Side-chain swaps in a nanobody against an OmpR/PhoB-type domain-containing protein

The starting design was a 119-residue nanobody set against a helix and a nearby strand of an OmpR/PhoB-type domain-containing protein from Actinomycetes. The structures and binding effects described here, however plausible, were computed and not measured.

Target sequence: MPTLTDRIKFIRWPAEAGLRTVYRRQGIPCLLVVEGGARPPICTAPSEDWVRAPASREDVEARVHALRQRAYGRRTPTVDSTGVLSYGTRSIAMSSTQAELMELFIAHFEEVVYRSELEQQLARRVPAPTRNALDLHIMRLRRRIAAVGLGIGTAWGRGYILEPTPVARAWSEEGPQGMTYGSQER

Starting nanobody: EVQLVESGGGVVQPGGSLRLSCAASGSGIRIRLAAWYRQAPGKQRELVALIVFDGLTFSADSVKGRFTISRVNAKDTVYLQMNSLRPEDTALYYCYMEISRRGTVGDYWGQGTLVTVSS

Numbering is sequential along each chain, not by an antibody scheme. Binder residues Leu47, Leu50, Val52, Leu56 and Phe58 lay along the target from Glu16 to Arg25. In CDR3, Glu98 and Asp107 paired with target Arg7 and Lys9, while framework Gln44 and the Arg45 backbone hydrogen-bonded to target Arg12. Each variant was made from and compared with the best design so far, called the reference.

Asp107Tyr+Tyr108Asn replaced the CDR3 aspartate that bridged to target Arg7 and Lys9, and a neighbor with no lasting contact. Predicted affinity following the swaps turned out lower, and the starting design remained the reference. The variant could not be placed reliably on the target. Loss of an acid beside two basic residues was a likely cause, although the swaps were not separated.

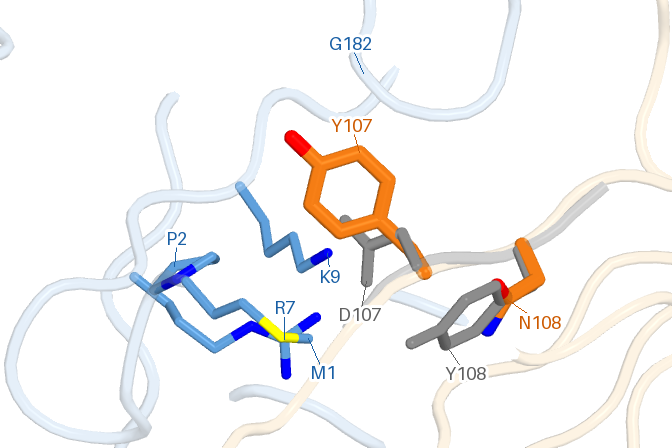
Asp107Tyr+Tyr108Asn on the reference pose near target Arg7 and Lys9, with old side chains gray, new ones orange and target residues blue. Here and below, any dashes link polar atoms that lie close in one sampled model; the discussion ignores those that don't recur across predictions.

Glu98Val changed the other CDR3 residue paired with target Arg7 and Lys9, one that also rested against target Tyr23 and hydrogen-bonded to it. Under this swap, computed affinity went down sharply. No dependable binding position emerged, probably because valine offers neither a charge nor a side-chain hydrogen bond to this polar site.

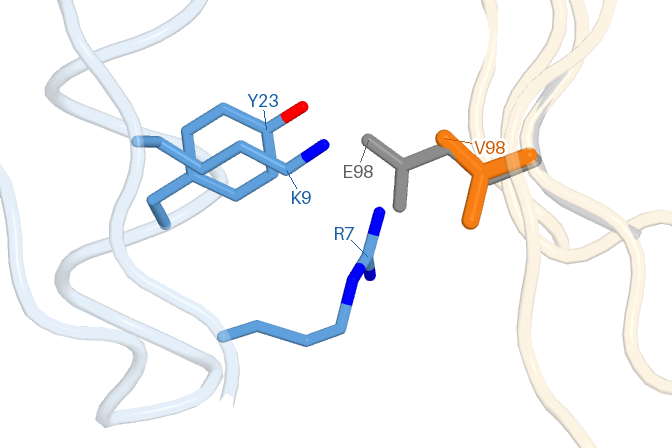
Glu98Val on the reference pose, with target Arg7, Lys9 and Tyr23.

Arg32Lys+Leu50Gln altered a CDR1 arginine lying against target Leu4 and a CDR2 leucine touching target Leu19. The variant was predicted to bind far worse, and its placement was uncertain. A polar amide may have suited the hydrophobic Leu19 contact poorly, but the lysine could also have contributed.

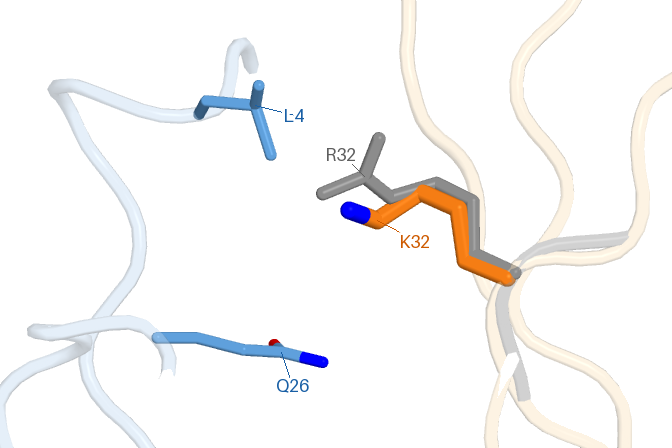
Arg32Lys on the reference pose, with target Leu4 and Gln26.

Leu56Tyr+Thr104Asp replaced a CDR2 leucine that touched target Arg25 and a CDR3 threonine without a regular partner. The variant showed better modelled binding and became the reference. Tyr56 covered target Val22 as well as Arg25, while Asp104 found no steady partner. The nanobody also shifted, bringing its Leu33 against target Leu19 and its Tyr37 into packing and a hydrogen bond with target Glu16. The ring's wider reach across the helix was a plausible explanation, though neither swap was tested alone.

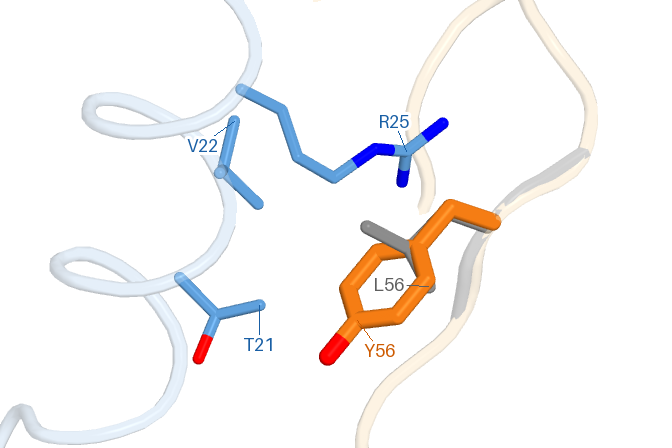
Leu56Tyr with target Thr21, Val22 and Arg25.

Asp54Gln+Val105Gln changed a CDR2 aspartate, salt-bridged to target Arg25 in the new reference, and a CDR3 valine that grazed target Leu4 and Arg7. Predicted affinity turned out lower, so neither swap was kept. Gln54 held no contact, Gln105 only brushed Arg7, and binder Tyr56 came away from Arg25. This suggested that the aspartate had helped position the arginine against the ring.

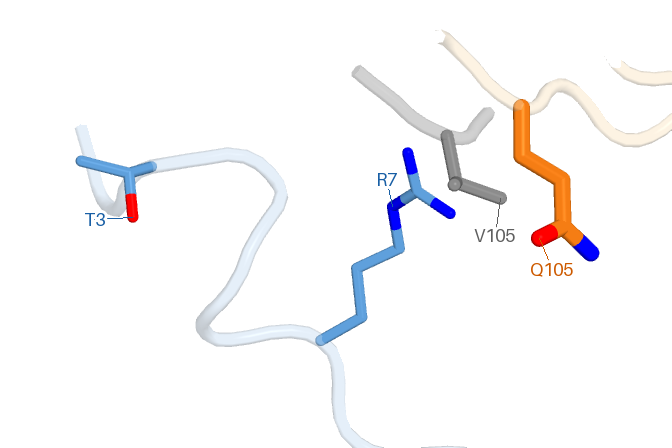
Val105Gln with target Thr3 and Arg7.

Leu33Ile exchanged the CDR1 leucine resting on target Leu19 for its isomer. Under this swap, expected affinity went down steeply, and no reliable arrangement of the complex was found. Isoleucine is similarly sized and hydrophobic but branches closer to the backbone, so shape appeared to matter here.

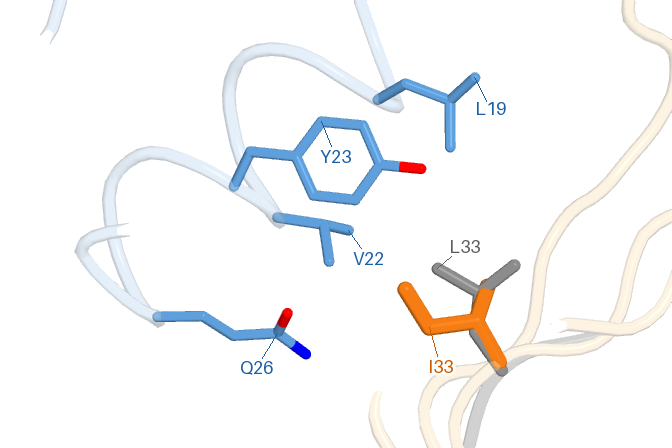
Leu33Ile on the reference pose, with target Leu19, Val22, Tyr23 and Gln26.

Asp54Tyr put an aromatic ring in place of the acid paired with target Arg25. The variant was predicted to bind worse. Tyr54 made no persistent contact, and as the nanobody moved, packing was lost between its Tyr37 and target Glu16, its Leu50 and target Val22, and its Tyr56 and target Arg25. Added bulk apparently could not replace the charge pair.

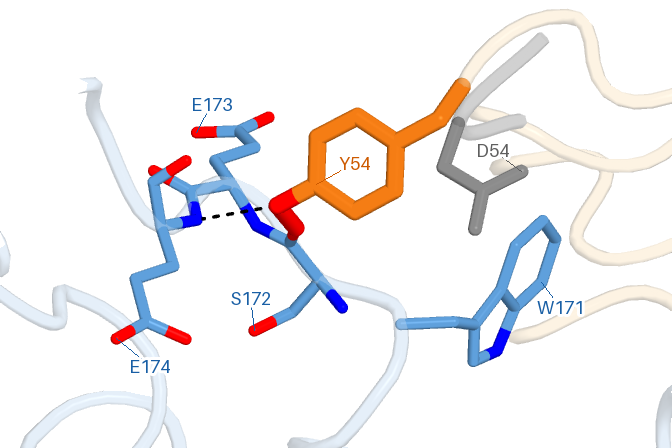
Asp54Tyr, with the earlier binder laid onto the new pose, near target Trp171, Ser172, Glu173 and Glu174.

Leu50Trp+Asp107His replaced a leucine seated against target Gly18, Leu19 and Val22, and an aspartate that bridged to target Lys9 in this reference. The variant showed much poorer computed binding and had no well-defined position. Tryptophan may have crowded the helix, histidine may have failed to hold the lysine, or both.

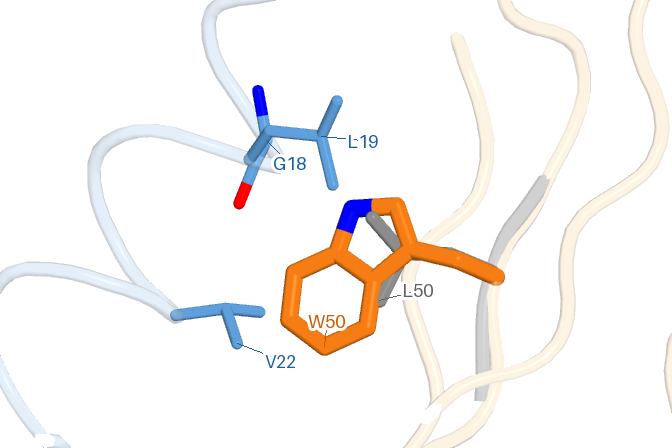
Leu50Trp on the reference pose, with target Gly18, Leu19 and Val22.

Tyr56Asn+Glu98Asp removed the ring covering target Val22 and Arg25 and shortened the acid engaging target Lys9 and Tyr23. Predicted affinity turned out far lower, and the new contacts could not be assigned. A smaller packing surface and a shorter reach were both possible causes, which this pair alone could not distinguish.

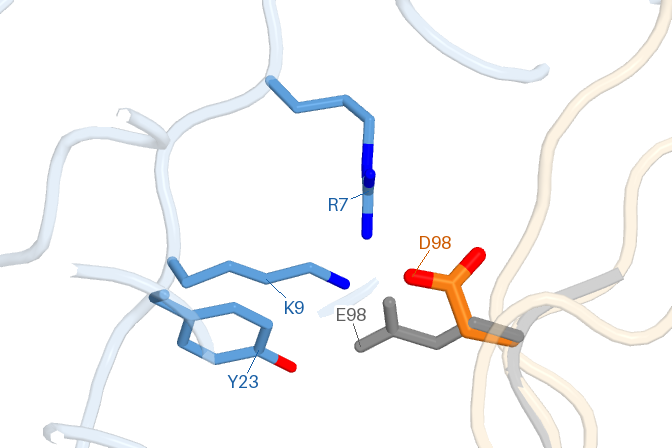
Glu98Asp on the reference pose, with target Arg7, Lys9 and Tyr23.

Tyr56Trp+Glu98Arg enlarged the same ring over target Val22 and Arg25 and reversed the charge facing target Lys9 and Tyr23. Under these swaps, modelled affinity went down greatly, leaving no trustworthy pose. Repulsion between the new arginine and target Arg7 and Lys9 was the simplest reading, and the tryptophan's own effect remained unknown.

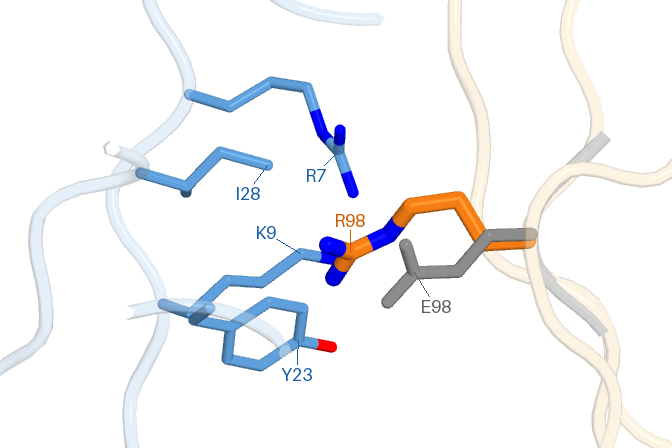
Glu98Arg on the reference pose, with target Arg7, Lys9, Tyr23 and Ile28.

Asp54Leu replaced the partner of target Arg25 with a nonpolar side chain of similar shape. The variant was expected to bind far worse and could not be positioned with confidence. As with glutamine and tyrosine, the missing charge probably mattered, but the contacts did not explain why leucine cost more.

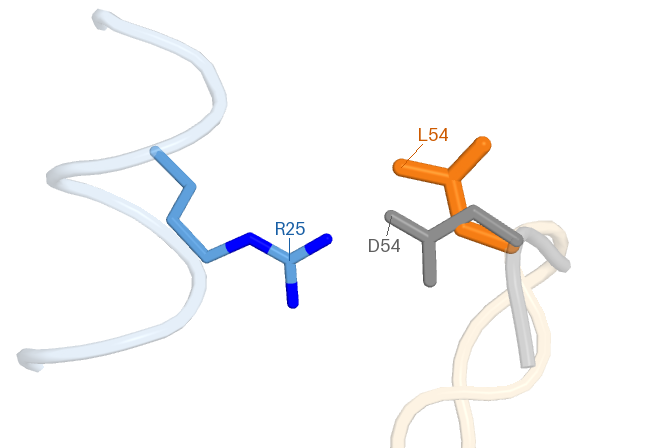
Asp54Leu on the reference pose, with target Arg25.

Glu98Asp, now made alone, took one methylene from the acid contacting target Lys9 and Tyr23. The variant showed much poorer predicted binding, and its interface was unresolved. Because the charge was preserved, the site seemed to require glutamate's length too. This swap could by itself account for the Tyr56Asn+Glu98Asp result, which therefore said little about Asn56.

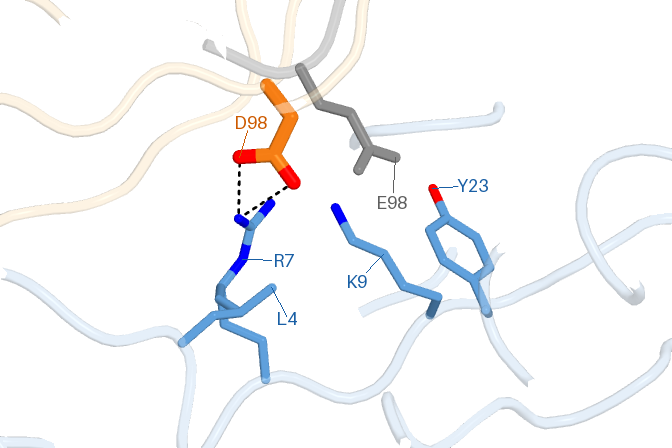
Glu98Asp with target Leu4, Arg7, Lys9 and Tyr23.

Arg32Tyr+Phe58Trp changed a CDR1 arginine that no longer had a steady contact and a CDR2 phenylalanine lying over target Gly18. Computed affinity turned out higher, and both swaps joined Leu56Tyr+Thr104Asp in the reference. In a shifted pose, Tyr32 met target Met1 and Pro2, while Trp58 stayed over Gly18. Aromatic rings pack well against proline and against the backbone that glycine leaves exposed, so either swap could have supplied the gain.

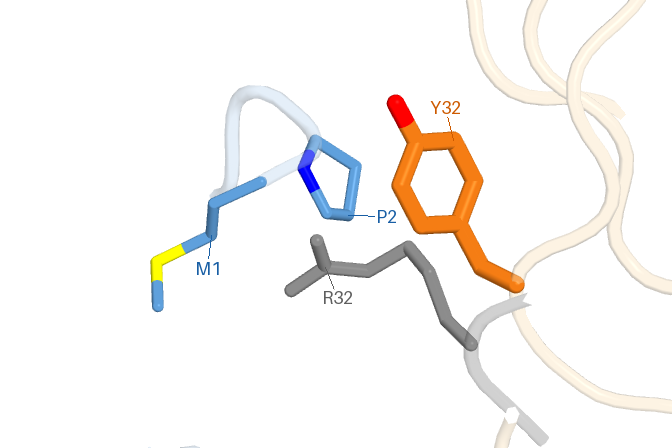
Arg32Tyr with target Met1 and Pro2.

Val52Ala trimmed a CDR2 side chain that touched target Val22. Under this swap, predicted affinity went up, and the variant became the reference. Ala52 kept the contact as the nanobody resettled. Binder Leu33 moved from target Leu19 to Val22 and Tyr23, binder Tyr56 reached target Thr21, and binder Tyr37 let go of target Glu16. The smaller residue probably gave its neighbors room to fit the helix better.

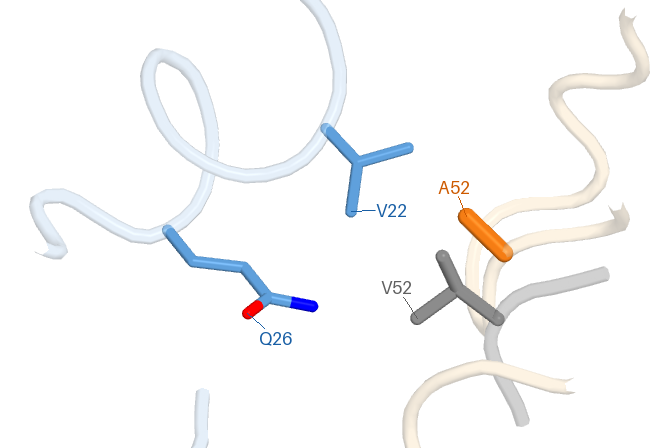
Val52Ala with target Val22 and Gln26.

Leu33Val+Trp58Tyr shortened the leucine now against target Val22 and Tyr23 and reduced the ring over target Gly18. The variant was modelled to bind far worse and was dropped. Val33 touched only Tyr23, while Tyr58 still covered Gly18. The pose changed, restoring the hydrogen bond from binder Tyr37 to target Glu16 but parting binder Leu47 from target Leu19 and binder Asp107 from target Arg7. Together with Leu33Ile, this suggested that branching near the backbone suited position 33 poorly, though Tyr58 may have shared the blame.

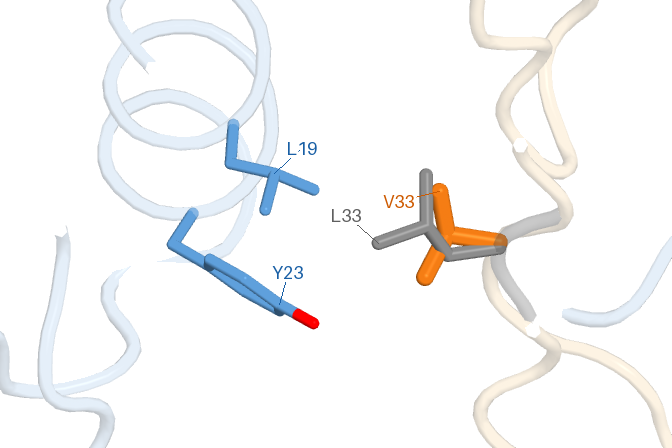
Leu33Val, with the earlier binder laid onto the new pose, near target Leu19 and Tyr23.

Leu50Phe+Asp107Thr replaced the leucine on target Gly18, Leu19 and Val22 and the aspartate bridging target Arg7 and Lys9. The variant showed much poorer computed binding, and the reference stood. Phe50 touched the same helix residues, but Thr107 merely skimmed Lys9. In the altered pose, binder Leu33 lost target Val22 and Tyr23, and binder Tyr56 lost target Thr21. The missing salt bridges likely contributed, and the larger ring may have displaced its neighbors.

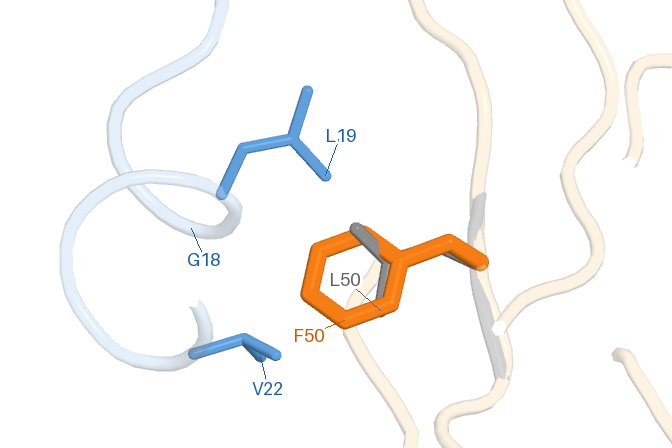
Leu50Phe, with the earlier binder laid onto the new pose, near target Gly18, Leu19 and Val22.

The best design overall carried Arg32Tyr+Val52Ala+Leu56Tyr+Phe58Trp+Thr104Asp. It was predicted to bind far better than the starting design, through a confidently modelled interface.

Final nanobody: EVQLVESGGGVVQPGGSLRLSCAASGSGIRIYLAAWYRQAPGKQRELVALIAFDGYTWSADSVKGRFTISRVNAKDTVYLQMNSLRPEDTALYYCYMEISRRGDVGDYWGQGTLVTVSS

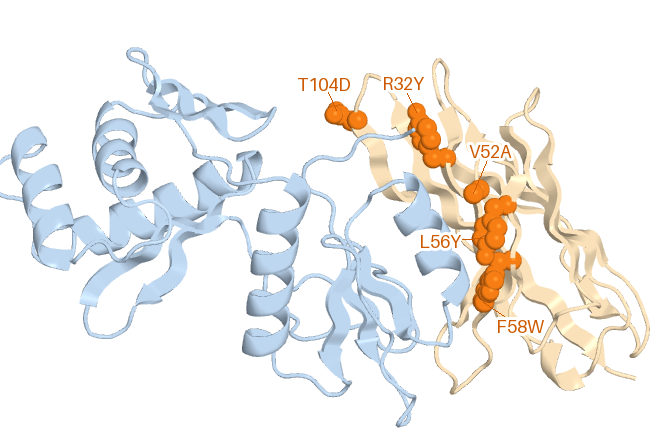
The whole final complex, with the target pale blue, the binder pale orange and side chains that differ from the start as orange spheres.

Against this target, the predictions favored acidic binder residues opposite the basic ones: Glu98 and Asp107 facing target Arg7 and Lys9, and Asp54 facing target Arg25. Single swaps supported this at positions 54 and 98, where even aspartate could not stand in for Glu98. The evidence for Asp107 came only from paired swaps.

Along the target helix, the predictions favored closely fitted packing, with binder leucines at 33 and 50, a small alanine at 52, and aromatic rings at 56 and 58. Binder Tyr32 added a contact with target Pro2. Of these positions, only 33 and 52 were tested singly, and the framework contacts from Gln44, Arg45 and Leu47 were never varied. The predictions argued against removing, shortening or reversing the interface acids, against isoleucine or valine at 33, and, less certainly, against polar or bulky aromatic side chains at 50.